Biochemist: How does an antibody grip a surface where exposed aromatic rings sit among polar loops and charges of both signs? That is the problem on this bacterial HNH nuclease domain-containing protein.

The target sequence is MAFSEETIQQVWEKATPVAGNDPAVWRQDQCKAWIGRRFYGNRNSEYGWEIDHIVPVSKGGTDNLSNLRPLQWDNNASRQNDRLVCKITASGTHNTEK

The starting antibody Fv is VH: QVQLQESGPGLVKPSETLSLTCTVSGGSVTGYRSVWGWIRQPPGKGLEWIGSINYRGYPSYNPSLKSRVTISVDTSKNQFSLKMNSMTAADTAVYYCARIEHLESESLPSYDVIVFAYWGQGTLVTVSS VL: QSALTQPPSVSGAPGQRVAISCTGSSANIGAENDVHWYQQLPRTAPKLLIYGNNKRPSGVPDRFSGSQSGTSASLVITGLQPEDEADYFCQSYDTSQRAYVFGTGTKVTVL

Computed backbone of the complex, before any changes:
């Protein structure tokens, strides 16, 4: 599903800024995994991230910003039912598997 | 040290499917953060990224080729493969497999520098009637 | 595919300085995507020469240097040697296409 650049930026801004890092460039997802703004949709980077529907579309979830969250791509792929299962989290300046 | 070797036919007829395999030694195709790619180079010309597959088995494709390319992994043989449908004379090239490496940076967080670090020796594929 | 533009050829005498430009766009180099450089000797696979705009892998002489500014990058070879005669390719990532993109290539000739 293609989101507008406006939506991508708004979802990015929902990610957690981390002190000492430029919040326009680096943030963390809900699992505390590092994500990089320029790596949106890039599954080849450990900092790649995607937009996840908190309530899945199959269960009536909408594209309202309130229903969208940024997730590191491997965290996004590991969702079980409607529950987030955090596989990837920050370790220092890198991500690691939990 | 990681080593890569391409294998497959050197001649393909127009409209047929190219099938190439890259055998990996000195490392695992499922190693954490590893990414494996295919690049081609028409004779006397530049390089074109075809696609890649990451350590979780998710492929990425050059949009210009996506409709006719499939990249897959065989973990039991430590191999990854390229299939390209509907070959034409314009697809004549040397085909390389490569390991895409994540190199460290001193940035915070550590900057993800993604390069084509290890290349196979390449295999010429000619598309001819 | 959108390619990074390089001059087709440059030349210099042994000991001289040559520079190779790599021109991209706001979608690739201008999106703060790093530029990497590869050396391809005749009939061989490309070899990583410069990564992360300006870093040299182990074994690459310090006469090779890279830089990036705006939507462009440059590879400089000082003290040109006969063994530097090769094709050189820049490479970056294009965010809008979600694709790795290579430069058109530059043949360096040592006179």
């Amino acid at each position: 599903m293609a989101f507008s650049e406006e939506t991508i930026q708004q979802v990015w801004e929902k990610a957690t800024p981390v002190a000492g890092n430029d919040p326009a460039v680096w943030r963390q997802d809900q699992c505390k995994a590092w994500i990089g703004r320029r790596f949106y949709g890039n599954r080849n980077s450990e900092y790649g991230w995607e937009i996840d529907h908190i309530v899945p579309v199959s269960k009536g979830g909408t594209d309202n910003l309130s229903n969208l969250r940024p997730l590191q791509w491997d965290n996004n792929a590991s969702r079980q039912n409607d529950r987030l299962v955090c596989k990837i989290t920050a370790s220092g300046t890198h991500n690691t598997e939990k | 040290q990681v080593q890569l070797q391409e294998s497959g036919p050197g001649l393909v007829k127009p409209s047929e499917t190219l099938s190439l395999t890259c055998t990996v030694s000195g490392g695992s195709v499922t190693g954490y953060r590893s990414v494996w790619g295919w690049i081609r180079q028409p004779p006397g010309k530049g390089l074109e990224w075809i696609g890649s597959i990451n350590y979780r088995g998710y492929p990425s494709y050059n949009p210009s080729l996506k409709s006719r390319v499939t990249i897959s992994v065989d973990t039991s043989k430590n191999q990854f493969s390229l299939k390209m449908n509907s070959m034409t004379a314009a697809d004549t090239a040397v085909y390389y497999c490569a390991r895409i490496e994540h190199l460290e940076s001193e940035s915070l967080p550590s900057y993800d520098v993604i390069v084509f670090a290890y290349w196979g020796q390449g295999t010429l594929v000619t598309v001819s009637s | 595919q959108s390619a990074l533009t390089q001059p087709p050829s440059v030349s210099g005498a042994p000991g001289q300085r040559v520079a190779i430009s790599c021109t991209g766009s706001s979608a690739n180099i201008g999106a703060e995507n790093d530029v990497h450089w590869y050396q391809q000797l005749p009939r061989t696979a490309p070899k990583l020469l410069i990564y992360g705009n300006n870093k040299r892998p182990s074994g690459v002489p310090d006469r090779f240097s890279g830089s990036q500014s705006g939507t462009s990058a440059s590879l400089v070879i000082t003290g040109l040697q006969p063994e530097d005669e090769a094709d050189y390719f820049c490479q970056s990532y294009d965010t809008s296409q979600r694709a790795y993109v290579f430069g058109t290539g530059t043949k360096v000739t040592v006179l």

Structural biologist: It has to cover the rings without burying polar groups unpartnered. Every structure and binding effect here is a computed prediction, not a measurement. Antibody residues carry HC or LC, for heavy or light chain, and are numbered sequentially along each chain; residues without that label are the target's. Each step is compared with the parent, the best design so far.

Biochemist: What do HC Y58F and HC I114R do?

Structural biologist: The modelled interaction gets weaker. HC F58 still lies against R43 and W73 and adds A77. HC R114 trades packing on S45 for a hydrogen bond to the N44 backbone, while HC H102 and LC Y100 lose their bonds to N44. The long, charged side chain may disturb that network, though neither replacement is isolated.

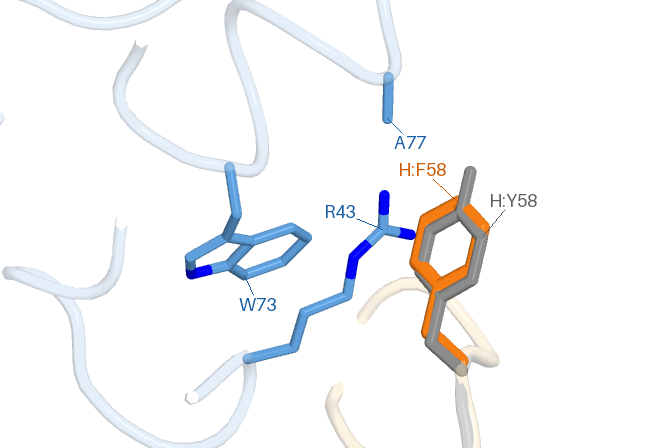
HC Y58F beside target R43, W73 and A77, with the old side chain gray, the new one orange and target residues blue. Only one of the repeated predictions is pictured each time, with dashes for its possible hydrogen bonds; only those that persist from model to model count as bonds in the text.

Biochemist: And HC P109M with LC Y93R?

Structural biologist: The modelled interaction is essentially unchanged, so the parent stays. In the third HC loop, methionine keeps proline's contacts with W26, W34 and T93 and adds a backbone hydrogen bond to W26. LC R93 settles against N42. However, HC S110 loses its backbone bond to T93 and HC H102 its bond to N44, so gains and losses may cancel.

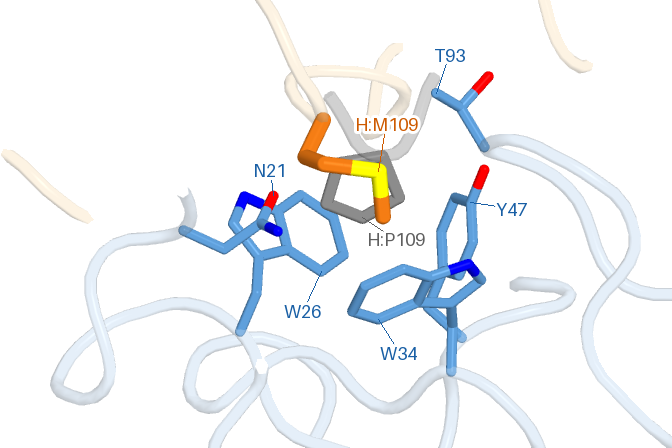
HC P109M with target N21, W26, W34, Y47 and T93.

Biochemist: What about HC V35A, HC S60T and HC P109D?

Structural biologist: They weaken the modelled interaction. HC A35 still meets N44 and HC T60 reaches R43, but HC D109 leaves the tryptophans, and HC L108 moves onto them. Backbone links to N95 and T93 disappear. A carboxylate probably suits that aromatic patch poorly.

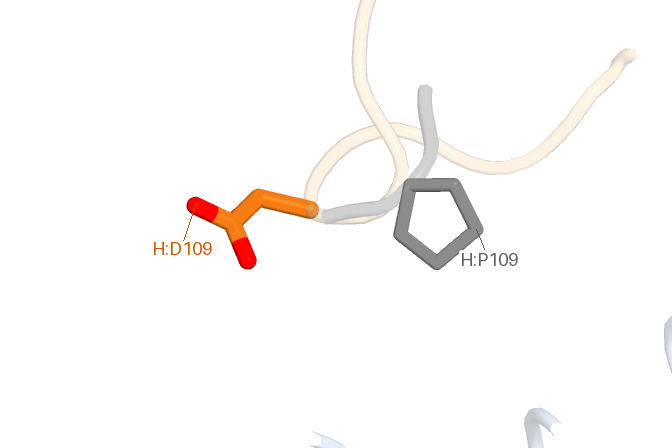
HC P109D, with the old binder overlaid on the new pose and no target residue near enough to show.

Biochemist: Suppose we take HC E104T, HC P109L and LC R98N.

Structural biologist: There is no real change in the modelled interaction, and none is kept. HC 104 only grazes H94 before and after, as LC 98 does Y40 and G41. The leucine finds no stable contact, and HC S110 lets go of T93. The contacts don't explain why those losses cost so little.

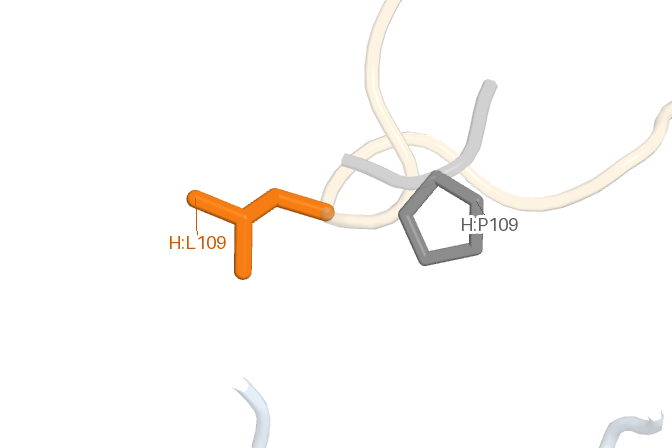
HC P109L, with the old binder superimposed on the new pose and no target residue within drawing range.

Biochemist: How do HC V35T, HC P109G and LC A99S fare?

Structural biologist: The modelled interaction comes out weaker. HC T35 stays on N44, and LC 99 has no lasting contact either way. HC G109 merely brushes W26, leaving HC L108 to cover the tryptophans, and the backbone bond to T93 goes. Glycine offers no side chain and may loosen the loop.

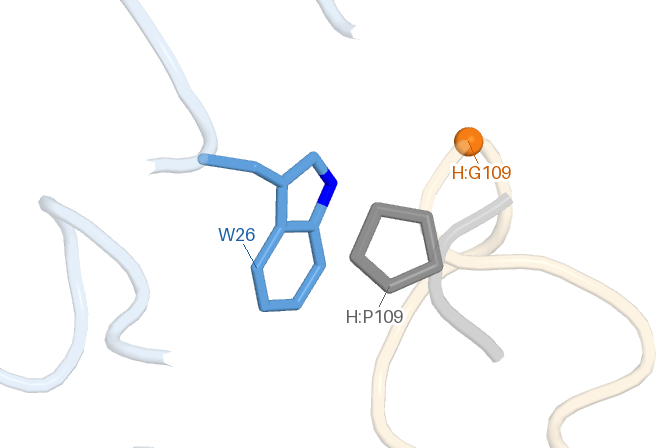
HC P109G near target W26.

Biochemist: Take HC Y32P, HC S60F and LC R98F.

Structural biologist: That set gives a weaker modelled interaction. The phenylalanines add packing, HC F60 on G41, N42 and N44, and LC F98 on Y40. But proline gives up the tyrosine's contact with E97 and its hydrogen bond to the N95 backbone, and HC R33 packs less against E46. Those losses in the first HC loop plausibly outweigh the additions.

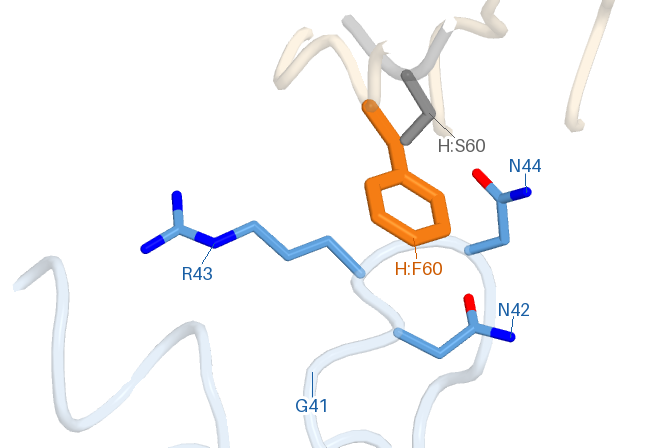
HC S60F beside target G41, N42, R43 and N44.

Biochemist: What happens with HC H102E, HC E104T and HC D112A?

Structural biologist: The modelled interaction gets stronger, and this becomes the parent. HC 102 exchanges its bond to the N44 backbone for bonds to S45 and the E46 backbone, despite the nearby like charge. HC A112 gives up aspartate's bond to S45, keeps Y47, adds F39 and bonds through its backbone to R38. HC T104 now rests on Y47 and H94. Glutamate seems to take over S45 while two smaller, neutral residues fit around Y47, but the credit belongs to the set.

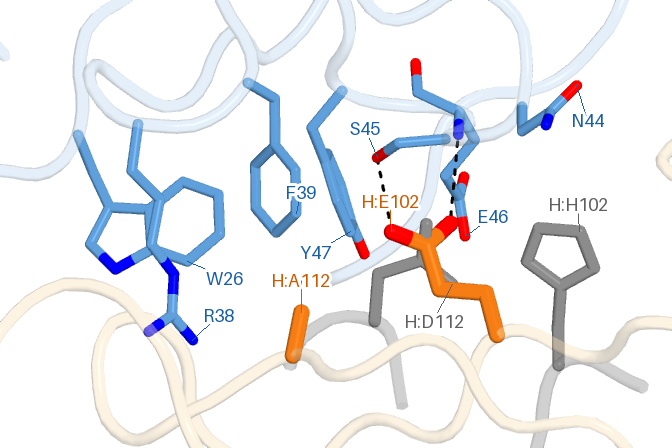
HC D112A and HC H102E among target W26, R38, F39, N44, S45, E46 and Y47.

Biochemist: On that parent, what do HC R33G and HC P109L give?

Structural biologist: A stronger modelled interaction, so both carry forward. Glycine forfeits the salt bridge to E46 and a hydrogen bond to H94. Yet where this parent's proline lies only on W26, leucine spans W26, W34, Y47 and T93, and HC S105 gains a backbone bond to T93. Hydrophobic coverage is a likely contributor. Since leucine found no hold earlier, it probably depends on the surrounding loop.

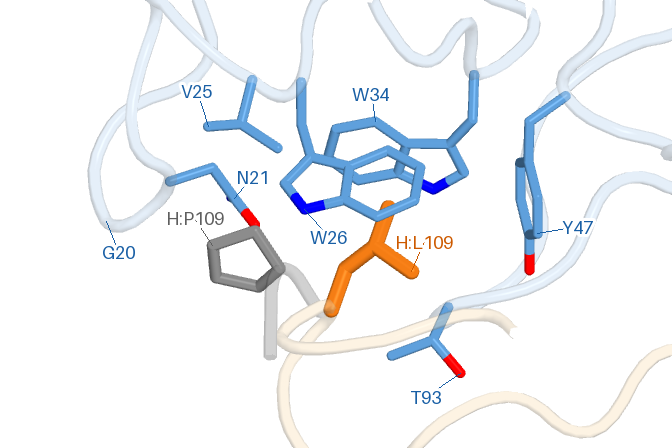
HC P109L with target G20, N21, V25, W26, W34, Y47 and T93.

Biochemist: What if HC G33R restores the arginine, alongside LC Y100F?

Structural biologist: The modelled interaction holds about level, and the parent is retained. Arginine recovers E46 and H94 and bonds to the N95 backbone. LC F100 packs against N44 but lacks the hydroxyl that bonded to it. These may offset each other, or the exposed salt bridge may be worth little.

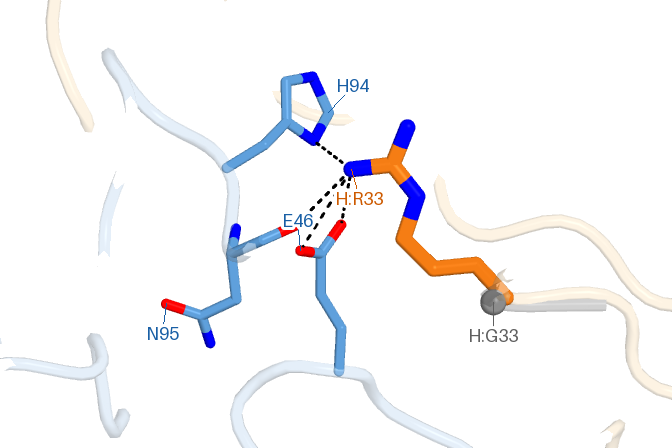
HC G33R beside target E46, H94 and N95.

Biochemist: And HC L109G with HC V113D?

Structural biologist: Here the modelled interaction weakens. Glycine loses all of leucine's packing and the bond to W26, and HC D113 lacks even valine's faint touch on R38. HC L108 again shifts onto the tryptophans, apparently an inadequate substitute.

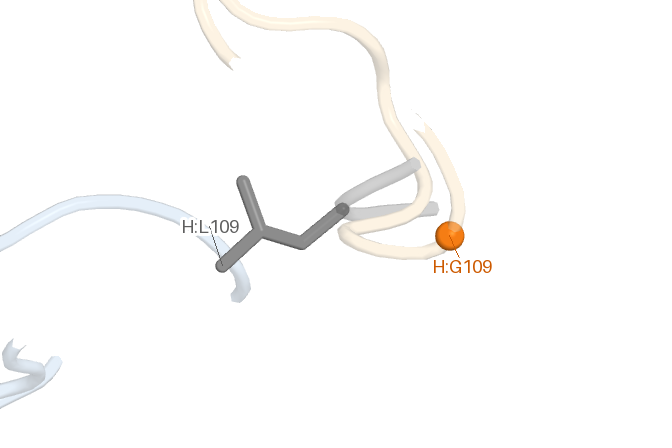
HC L109G, with the old binder overlaid on the new pose and no target residue close enough to draw.

Biochemist: Consider HC Y55M, HC T104M, HC A112Y and HC V113Y.

Structural biologist: The modelled interaction gets far weaker, and the complex cannot be placed reliably, so I can't describe new contacts. In the parent, HC Y55 holds W73 and D74, HC T104 bonds to Y47, and HC A112 nestles against W26, F39 and Y47. Larger side chains at the last two sites could crowd the interface, but that is conjecture.

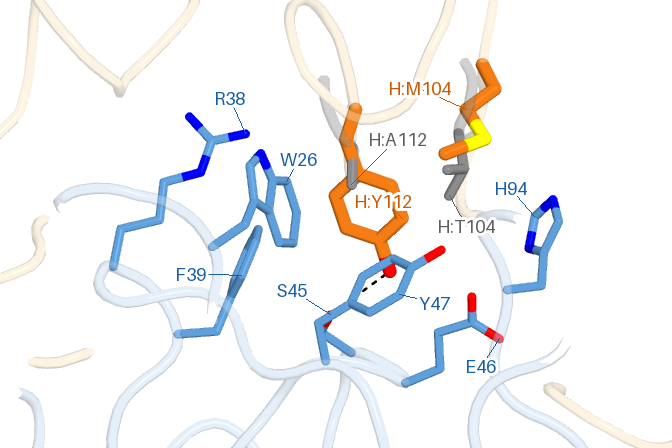
HC A112Y and HC T104M with target W26, R38, F39, S45, E46, Y47 and H94.

Biochemist: What about HC Y32F, HC G33R, LC R98N and LC Y100F?

Structural biologist: Together they strengthen the modelled interaction and form the new parent. HC F32 keeps tyrosine's packing on I88, N95, T96 and E97 but loses the bond to the N95 backbone, which HC R33 now supplies while also engaging E46 and H94. LC F100 goes from bonding with N44 to packing on it, and LC N98 skims Y40, G41 and N42. HC G33R with LC Y100F was neutral, so the gain appears to need one or both of the other replacements.

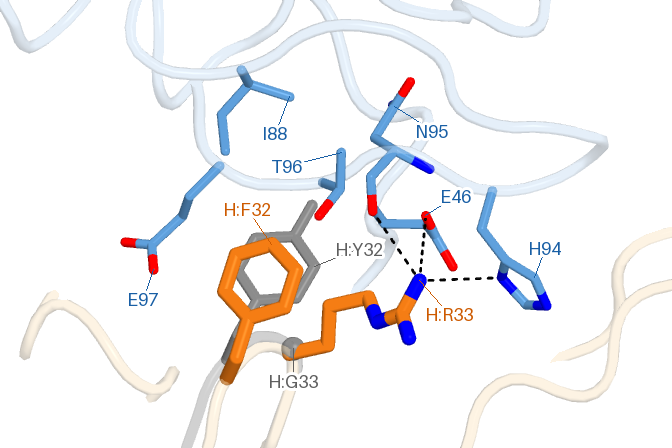
HC Y32F and HC G33R against target E46, I88, H94, N95, T96 and E97.

Biochemist: How about HC F32S, HC L108T and LC F100H?

Structural biologist: The result is a weaker modelled interaction. LC H100 restores a hydrogen bond to N44, and HC 108 remains peripheral. Serine, though, loses the ring's whole footprint, and HC R33 packs less on E46. As with proline, removing the HC 32 ring is the likeliest cost.

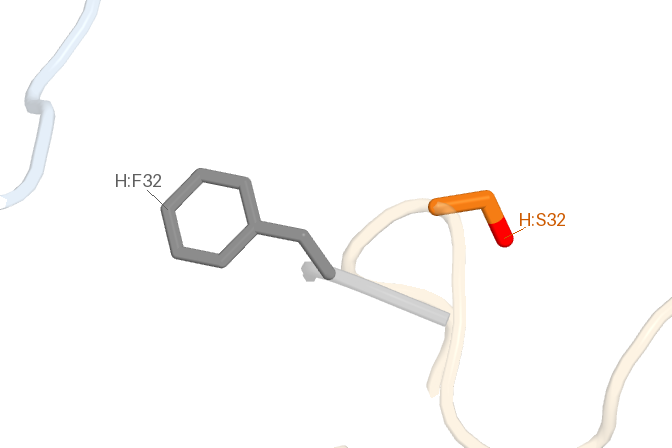
HC F32S, with the old binder laid over the new pose and no target residue near enough to appear.

Biochemist: Take HC R33S, HC E102T, HC L109F and HC V113Q.

Structural biologist: The modelled interaction becomes much weaker. Serine hardly reaches E46, threonine keeps Y47 but loses the bonds to S45 and E46, and phenylalanine leaves the tryptophans and just grazes N21. HC Q113 makes no lasting contact. An earlier parent managed without HC R33, so I suspect HC 102 and HC 109 more.

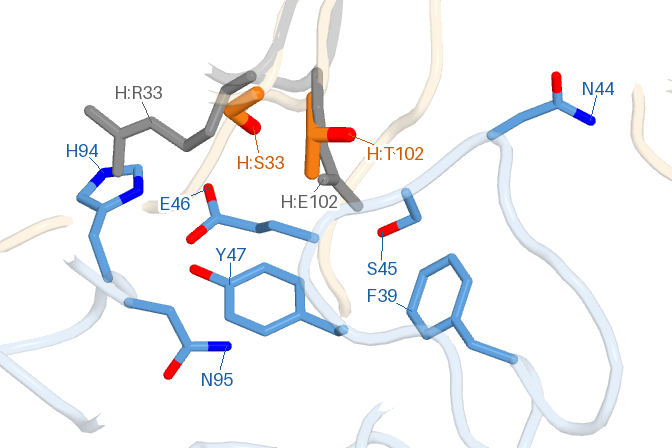
HC E102T and HC R33S with target F39, N44, S45, E46, Y47, H94 and N95.

Biochemist: And HC R56N with HC V113L?

Structural biologist: The modelled interaction weakens sharply. Asparagine keeps W73, hydrogen-bonds to D74 and K87, and removes a like charge near K87, but the salt bridges to D74 and E97 vanish. Bridging both acids probably matters more. Still, HC L113 may share the blame: it makes no stable contact, and its neighbours HC A112 and HC I114 lose some packing.

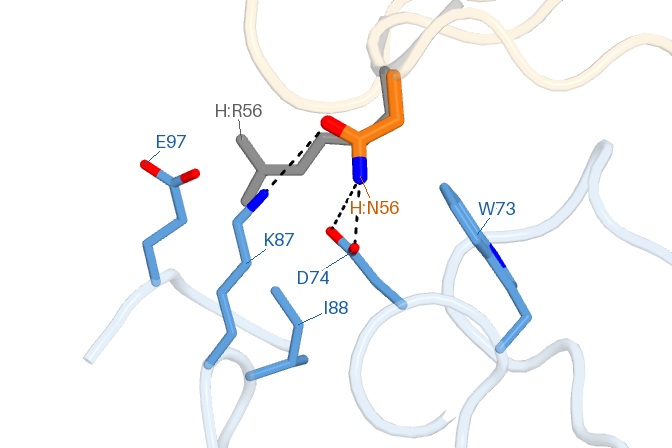
HC R56N among target W73, D74, K87, I88 and E97.

Biochemist: Which design is best overall?

Structural biologist: The one with HC Y32F, HC H102E, HC E104T, HC P109L, HC D112A, LC R98N and LC Y100F, with HC R33 restored. Its modelled interaction is far stronger than the starting design's, and the predicted interface is confident.

Its sequence is VH: QVQLQESGPGLVKPSETLSLTCTVSGGSVTGFRSVWGWIRQPPGKGLEWIGSINYRGYPSYNPSLKSRVTISVDTSKNQFSLKMNSMTAADTAVYYCARIEELTSESLLSYAVIVFAYWGQGTLVTVSS VL: QSALTQPPSVSGAPGQRVAISCTGSSANIGAENDVHWYQQLPRTAPKLLIYGNNKRPSGVPDRFSGSQSGTSASLVITGLQPEDEADYFCQSYDTSQNAFVFGTGTKVTVL

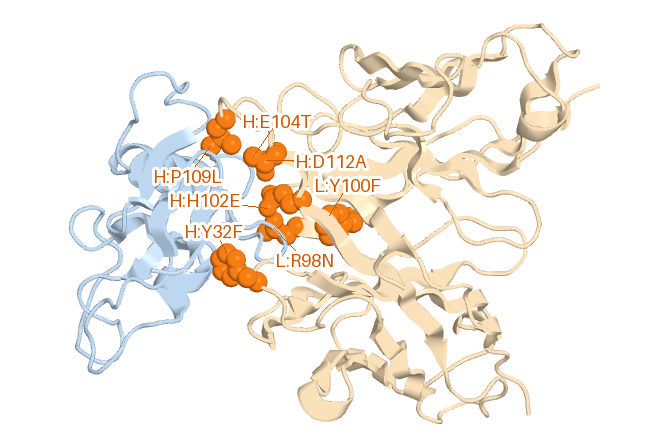
The whole final complex, with the target pale blue, the binder pale orange and side chains that differ from the start as orange spheres.

Biochemist: So what does this target want from a binder?

Structural biologist: The predictions favor an aromatic ring at HC 32 against I88 and N95 to E97, and arginine at HC 56 between D74 and E97, with HC Y55 and HC Y58 on W73. In the third HC loop they favor glutamate at HC 102 for S45 and the E46 backbone, small neutral residues at HC 104 and HC 112 around Y47, and leucine at HC 109 over W26 and W34. HC R33 makes good contacts but appears dispensable.

They disfavor glycine, aspartate or phenylalanine at HC 109, bulk at HC 104 and HC 112, and arginine at HC 114. Every set that replaced HC V113 also gave a weaker modelled interaction. Because replacements always came in groups, each of these preferences is an inference.